Student: One residue of this target stands out to me: a methionine on a helix, with greasy strand residues close by. The target is a bacterial Roadblock/LAMTOR2 domain-containing protein, and the binder is a nanobody of 112 residues. Here are the starting sequences.
Target: MMKEVLERINSISGVKGSMVVGKDGIIIESSALSSVDSDLLAAMVAKVGKEMEERINARKNFMVTVNGEGGIILFGVEEDFILAVIARKDANIGGLRLEIKKGIEKIKEELG
Starting binder: EVQLVESGGGLVQAGGSLRLSCVASGITVGESLIAWYRQPPGNERDWVATIFLSVTLYADSVKGRFTVSRDNAKNTLYLQMNSLEPEDTATYYCWDLFNEIWGQGTLVTVSS

This is the structural model for those sequences.
């Protein structure tokens, strides 16, 4: 289930919240985020993901890491959805990237 | 300490223009995710516009009339509001996604 995937990701040290978003920016599932945070994050990852797909000119499967002064956003862009995570800047990026990849595979199985 | 200070609000007639500023301290606007929100009287805060990296995003209600921009040297986010309508009357806020900090807001009143 998507919710279980998000809850598992949220249990990782440093994670503040996570979501599954359609490529059009519509939230499919959100966990541990306020509605204000969810709307903004969803719009941003959908738009940035689209811009990067166009510049790469091929693959639908890639991961973006945004390191900011106040935190980190990681999101994996798939053919039909985006899995996005916001975390503190001291989060274990390597471990988080692995859990995101595992979560993506589970979500793909659920969506068919 | 992260602080966001909005300014530039005031009374303007319909069809007029205003430019809002959001000055940040304790963070670098170019390395943060700061967005414009507004709260119409008696309503909840709504997302208005965001600039992240070089990507700009707008709510449908302001698209084509509002422009968000950033001046990194002044550590300031701007919202240029044109073709203002009475429905744009609201208190406008900056919000920092990573630090979860709101500014104090600046009131915009659009008279018919």
């Amino acid at each position: 289930m998507m919710k279980e995937v998000l809850e598992r990701i949220n249990s990782i040290s440093g994670v503040k919240g996570s979501m599954v978003v359609g490529k059009d920016g519509i939230i499919i599932e959100s966990s541990a985020l306020s509605s204000v945070d969810s709307d903004l994050l969803a719009a941003m990852v959908a738009k940035v993901g689209k811009e990067m797909e166009e510049r790469i000119n091929a693959r639908k499967n890639f991961m973006v890491t945004v390191n900011g002064e106040g935190g980190i956003i990681l999101f994996g862009v798939e053919e039909d959805f985006i899995l996005a995570v916001i975390a503190r800047k001291d989060a274990n990026i390597g471990g988080l990237r692995l859990e995101i990849k595992k979560g993506i595979e589970k979500i793909k199985e659920e969506l068919g | 300490e992260v602080q966001l200070v909005e300014s530039g609000g005031g009374l303007v007639q319909a069809g007029g223009s205003l430019r809002l500023s959001c000055v940040a301290s304790g963070i670098t606007v170019g390395e943060s995710l700061i967005a414009w929100y507004r709260q119409p009287p008696g309503n909840e805060r709504d997302w208005v516009a965001t600039i992240f990296l070089s990507v700009t995003l707008y709510a449908d209600s302001v698209k084509g009339r509002f422009t968000v921009s950033r001046d990194n040297a002044k550590n300031t986010l701007y919202l240029q509001m044109n073709s203002l309508e009475p429905e744009d009357t609201a208190t406008y806020y900056c919000w920092d996604l990573f630090n979860e900090i709101w500014g104090q807001g600046t009131l915009v009143t659009v008279s018919s």

Tutor: That methionine is the target's Met44. Near it lie Val48 on the same helix and Val66, Ile73 and Phe75 on strands, while the charged Glu69 and Lys16 sit at the site too. I number both chains sequentially, so the binder's numbers follow no antibody scheme. Every structure and every binding result we discuss is computed; none has been measured.

Student: Start with Ile27Thr, in the binder's first binding loop, CDR1. Verdict on this replacement?

Tutor: Neutral, by prediction. The model settles on no reliable placement for either version, so contacts can't explain the tie. The change swaps a greasy side chain for a polar one, and the starting design stays the running best.

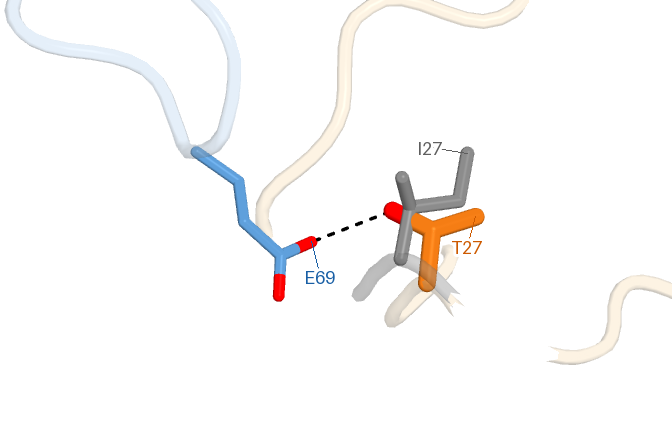
Close-up of Ile27Thr, with the old side chain gray, the new one orange and the target's Glu69 blue. Throughout, dashed lines are the polar contacts of just the one model drawn; only those that persist from model to model count as bonds in the text.

Student: Next is Thr56Ser, in CDR2. Which better describes the variant: a stronger binder than the running best, or a weaker one?

Tutor: Neither; it is predicted to bind equivalently. Serine keeps threonine's hydroxyl and loses only a methyl group, a small change that may explain the tie. There is still no dependable pose to check that against. The running best is unchanged.

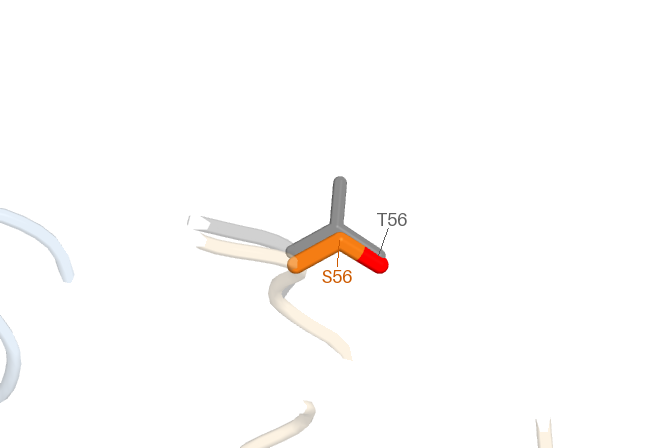
Close-up of Thr56Ser, with no target residue near enough to be drawn.

Student: Now Leu97Asn, in CDR3. How does it fare, against the running best?

Tutor: It is predicted to fare worse. Leucine is greasy and asparagine polar, so I infer that this position prefers a greasy side chain. Without a trustworthy pose for either version, I can't name the contacts lost. Leu97 stays.

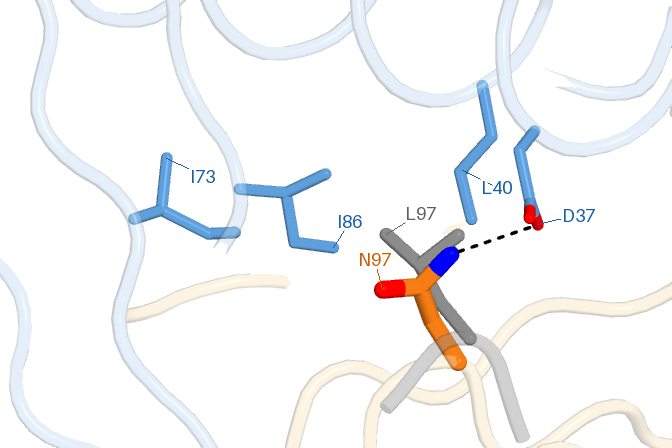
Close-up of Leu97Asn, with the target's Asp37, Leu40, Ile73 and Ile86.

Student: Beside it, also in CDR3, is Phe98Leu. Verdict?

Tutor: Neutral, as modelled. Both side chains are greasy, which may be what matters here, although the ring is gone. Again the poses are too uncertain to show contacts, and Phe98 stays in the running best.

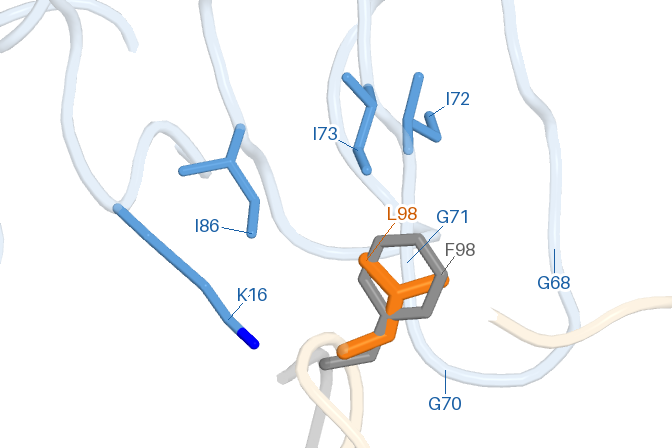
Close-up of Phe98Leu, with the target's Lys16, Gly68, Gly70, Gly71, Ile72, Ile73 and Ile86.

Student: Take Phe52Trp, in CDR2. Is the variant a stronger binder than the running best, or a weaker one?

Tutor: A stronger binder, by prediction. The model had no firm placement for Phe52, but it now places Trp52 against the target's Met44, Val45, Val48, Val66, Ile73 and Phe75. I infer that a larger aromatic side chain covers this greasy patch better. Trp52 is carried forward.

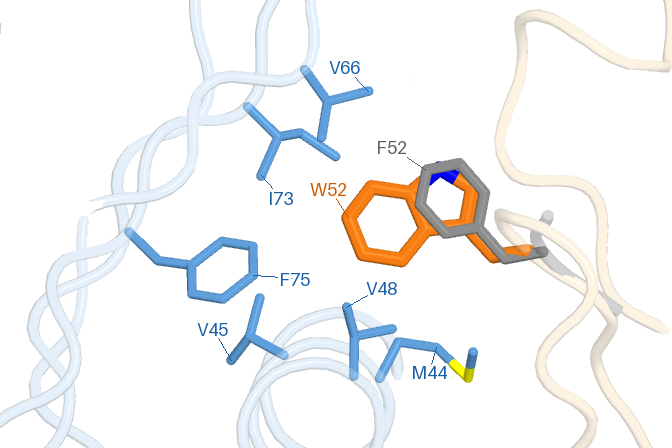
Close-up of Phe52Trp, with the target's Met44, Val45, Val48, Val66, Ile73 and Phe75.

Student: With Trp52 in place, Thr56Ser gets another round. How does it fare?

Tutor: About equally, the model predicts. Now there is a pose to read: threonine only grazes the target's Lys47, and so does serine. So slight a contact plausibly leaves little to gain or lose. Thr56 stays.

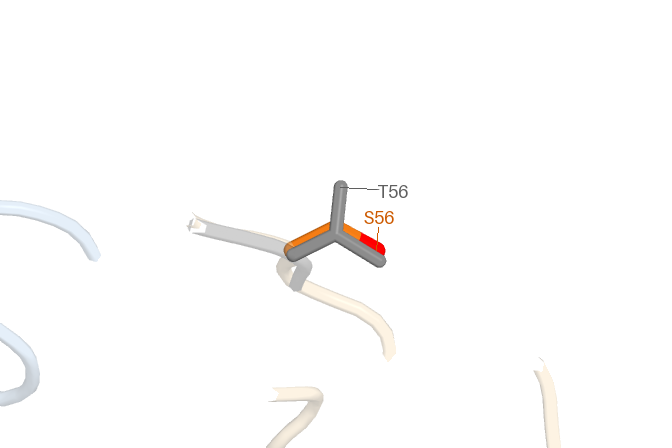
Close-up of Thr56Ser in the Trp52 design, with no target residue near enough to be drawn.

Student: The next round combines three replacements: Glu31Lys/Trp52Leu/Leu97Arg, one in each binding loop. Verdict?

Tutor: Detrimental, and by a wide margin in the predictions. Before, Glu31 hydrogen-bonds to the backbone of the target's Glu69, though their like charges sit close. Trp52 covers the greasy patch, and Leu97 rests on Asp37 and Ile86. Afterwards the model finds no reliable pose. Losing greasy surface at 52 and 97 may contribute, but the round can't divide the blame. All three are dropped.

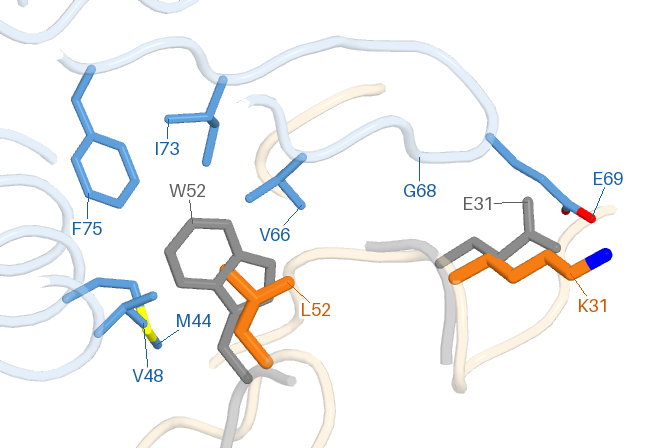
Close-up of Glu31Lys and Trp52Leu, with the target's Met44, Val48, Val66, Gly68, Glu69, Ile73 and Phe75.

Student: Thr28Lys, in CDR1, puts a positive charge near the target's Glu69. Stronger than the running best, or weaker?

Tutor: Neither; the two are predicted to bind equivalently. Thr28 hydrogen-bonds to Glu69, while Lys28 holds no steady contact, despite its opposite charge. Glu31 also loses its contact with Glu69. Those losses don't explain a tie. Thr28 stays.

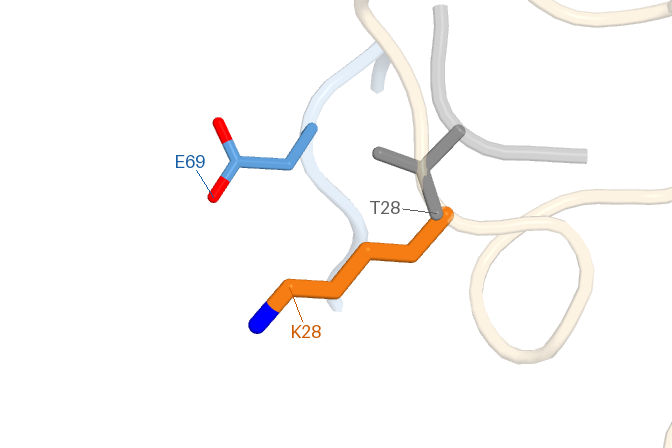
Close-up of Thr28Lys, with the target's Glu69.

Student: Thr50Ala shortens a CDR2 side chain. How does it fare against the running best?

Tutor: It is predicted to fare better. Thr50 sits against the target's Leu40 and Met44, and Ala50 touches them only lightly. Elsewhere, Thr56's backbone gains a hydrogen bond to Lys47, and Glu100 gains a salt bridge with Lys16. Against that, Glu31 loses its hydrogen bond to Glu69's backbone, Leu33 its packing on Met44, and Leu53 its packing on Val48. My tentative inference is that a smaller side chain lets the surroundings settle better. Ala50 is carried forward.

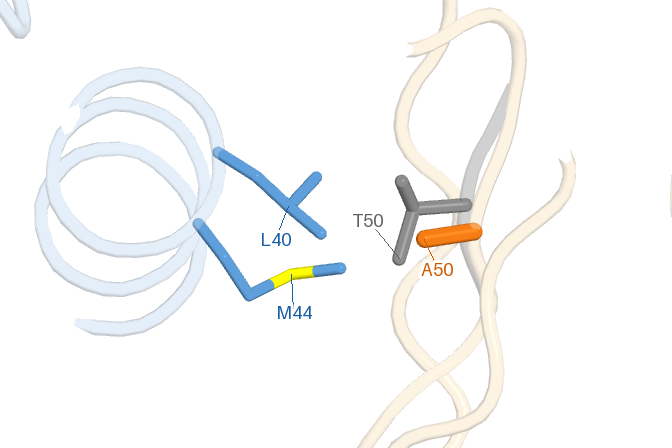
Close-up of Thr50Ala, with the target's Leu40 and Met44.

Student: Ala35Leu goes the other way, adding bulk at the end of CDR1. Verdict?

Tutor: Strongly detrimental, by prediction. Ala35 just brushes the target's Leu40, and with leucine the model no longer finds a dependable pose. The likely reason is size: there may be no room for a larger side chain. Ala35 stays.

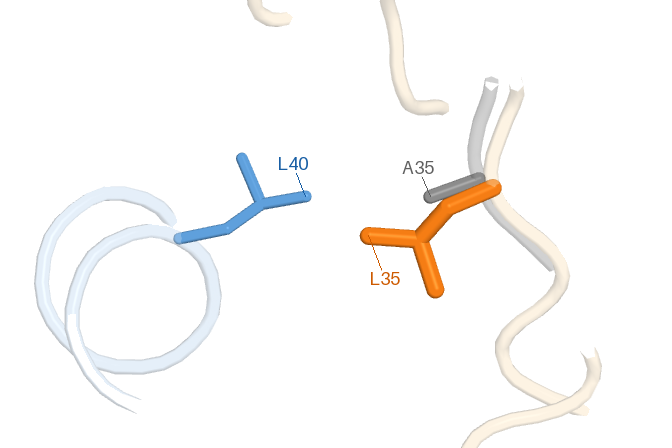
Close-up of Ala35Leu, with the target's Leu40.

Student: Back in CDR3, Phe98Met. A stronger binder than the running best, or a weaker one?

Tutor: Neither; predicted binding is equivalent. Phe98 lies against the target's Gly70, Gly71, Ile72, Ile73 and Ile86, and its backbone hydrogen-bonds to Lys16. Met98 keeps only Gly70 and Ile73, and neighboring Leu97 loses Ile86. Methionine is still greasy, which may help, but the thinner contacts don't account for the tie. Phe98 stays.

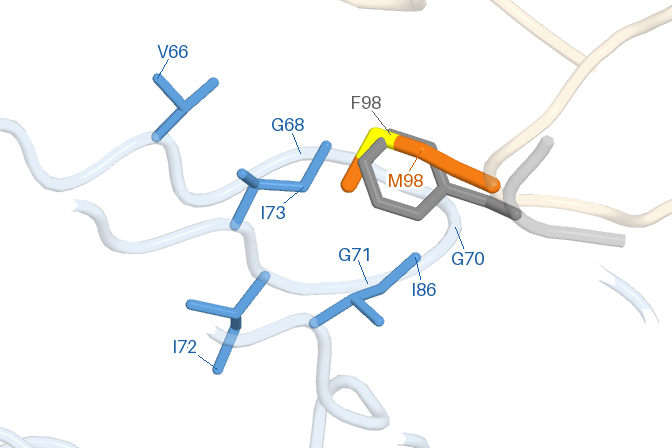
Close-up of Phe98Met, with the target's Val66, Gly68, Gly70, Gly71, Ile72, Ile73 and Ile86.

Student: What about Leu33Phe, in CDR1? How does it fare?

Tutor: Better than the running best, the model predicts. Leu33 makes only light contact with the target's Leu40 and Met44, whereas Phe33 sits firmly against both and reaches Leu41. Val55 also gains Met44, while Phe98 loses its backbone hydrogen bond to Lys16 and its contact with Ile86. I infer that the larger aromatic side chain suits this greasy helix. Phe33 is carried forward.

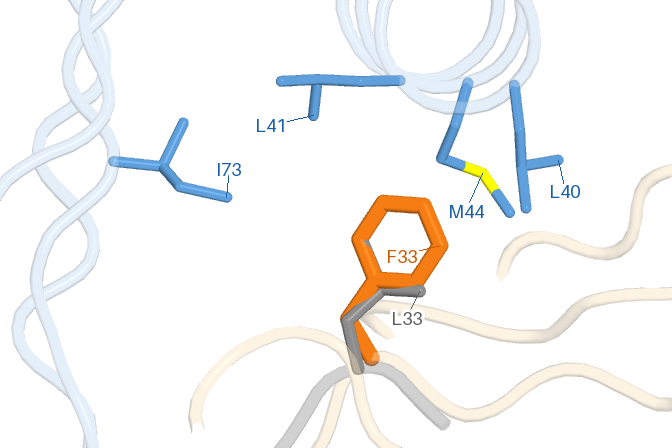
Close-up of Leu33Phe, with the target's Leu40, Leu41, Met44 and Ile73.

Student: Next door in CDR1 is Ser32Asn. Verdict?

Tutor: Neutral, as computed. Ser32 has no steady contact; Asn32 hydrogen-bonds to the backbone of the target's Glu69. Asn99 gains a similar bond, Phe98 reaches Gly68, and Glu31 no longer crowds Glu69's like charge. On paper that looks helpful, so the contacts don't explain the tie. Ser32 stays for now.

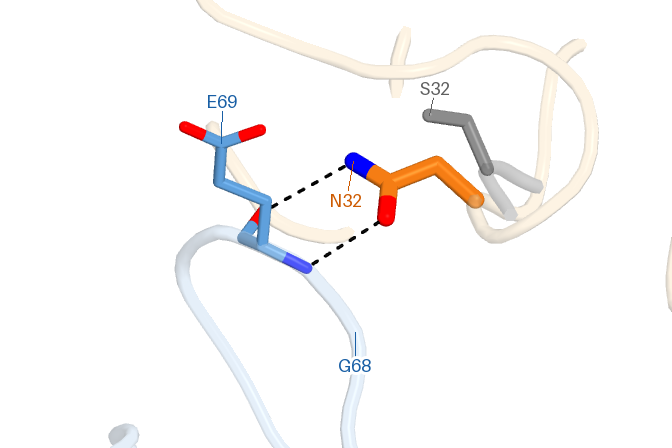
Close-up of Ser32Asn, with the target's Gly68 and Glu69.

Student: Leu57Phe enlarges a greasy side chain in CDR2. Stronger than the running best, or weaker?

Tutor: A much weaker one, by prediction. Leu57 packs against the target's Ala43 and Met44, and Phe57 keeps both and adds Lys47. Phe98 regains its backbone bond to Lys16 and its contact with Ile86, and the backbones of Glu31 and the target's Glu69 form a hydrogen bond. But Phe33 loses Leu41 and Val55 loses Met44. Perhaps the extra bulk pushes neighbors out of place, though the contacts alone wouldn't foretell so large a drop. Leu57 stays.

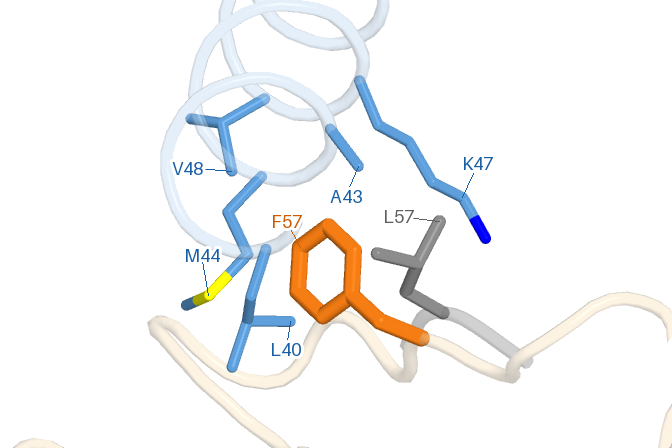
Close-up of Leu57Phe, with the target's Leu40, Ala43, Met44, Lys47 and Val48.

Student: Another combined round: Glu31Leu/Ser32Asn in CDR1 with Thr56Ile in CDR2. How does it fare?

Tutor: It is predicted to fare better than the running best. Leu31 rests against the target's Glu69 without the old clash of like charges, which may help. Asn32 and Asn99 both hydrogen-bond to Glu69's backbone, and Phe98 reaches Gly68. Thr56's backbone bond to Lys47 is lost, and Ile56 only skims that residue. Ser32Asn alone was neutral on this same background, so it doesn't explain the gain by itself; the other two were never separated. All three are carried forward.

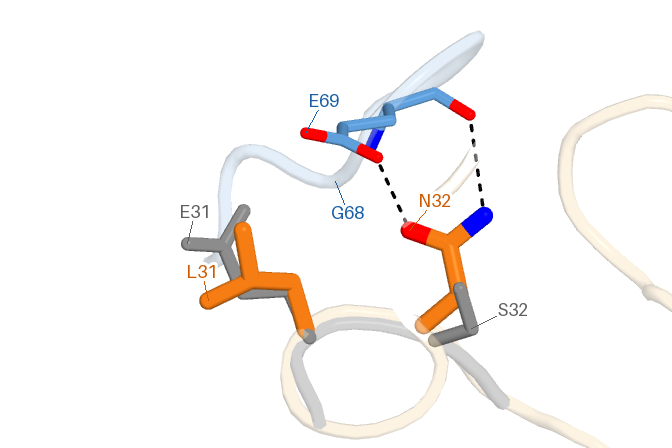
Close-up of Glu31Leu and Ser32Asn, with the target's Gly68 and Glu69.

Student: On that design, Trp52Leu is tried alone. Verdict?

Tutor: Neutral, by prediction. Trp52 covers the target's Met44, Val48, Val66, Ile73 and Phe75, while Leu52 keeps only Met44 and Val66. Phe33 gains Ile73, which may make up part of the loss. Trp52 stays.

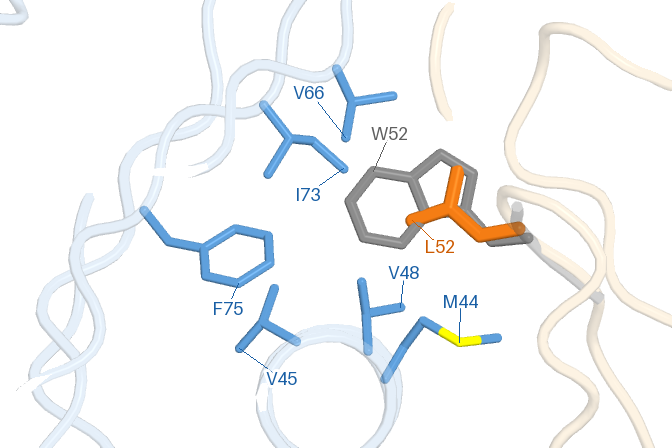
Close-up of Trp52Leu, with the target's Met44, Val45, Val48, Val66, Ile73 and Phe75.

Student: Which design ends up as the overall best?

Tutor: The one carrying Glu31Leu, Ser32Asn, Leu33Phe, Thr50Ala, Phe52Trp and Thr56Ile. It is predicted to bind far better than the start, and the model is confident of its pose.
Final binder: EVQLVESGGGLVQAGGSLRLSCVASGITVGLNFIAWYRQPPGNERDWVAAIWLSVILYADSVKGRFTVSRDNAKNTLYLQMNSLEPEDTATYYCWDLFNEIWGQGTLVTVSS

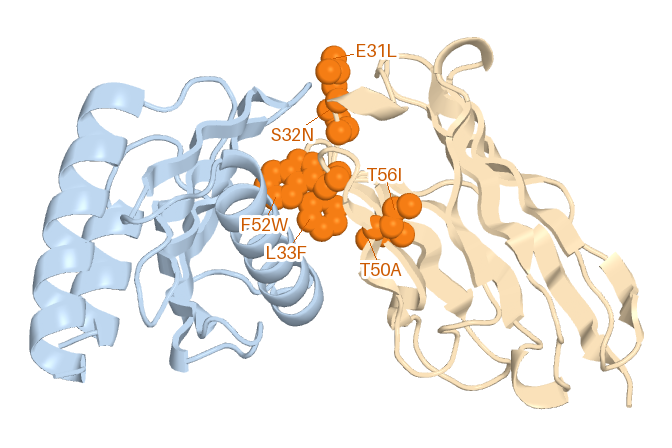
The whole final complex, target pale blue and binder pale orange, with the side chains that differ from the start as orange spheres.

Student: So what does this target want from a binder?

Tutor: The predictions favor a greasy core around the target's Met44. Phe33 does well against the helix, and Trp52 improves on phenylalanine, although leucine later matches it. Leu57 and Val55 add greasy contacts on the same helix. In CDR3, position 97 favors leucine over asparagine, while 98 tolerates phenylalanine, leucine or methionine.

Size matters as much as greasiness. The predictions favor alanine at 35 and 50, and warn against leucine at 35 or phenylalanine at 57.

Around the rim, polar partners fit. Thr28, Asn32 and Asn99 hydrogen-bond to the target's Glu69, and Glu100 pairs with Lys16, though neither Thr28 nor Asn32 proves decisive when tested alone. A negative charge at 31 is best avoided beside Glu69, but that lesson is tentative, since leucine there was tried only in combination. Lysine at 31 also appeared only in a combination, one that failed in the model, so opposite charge isn't a proven remedy.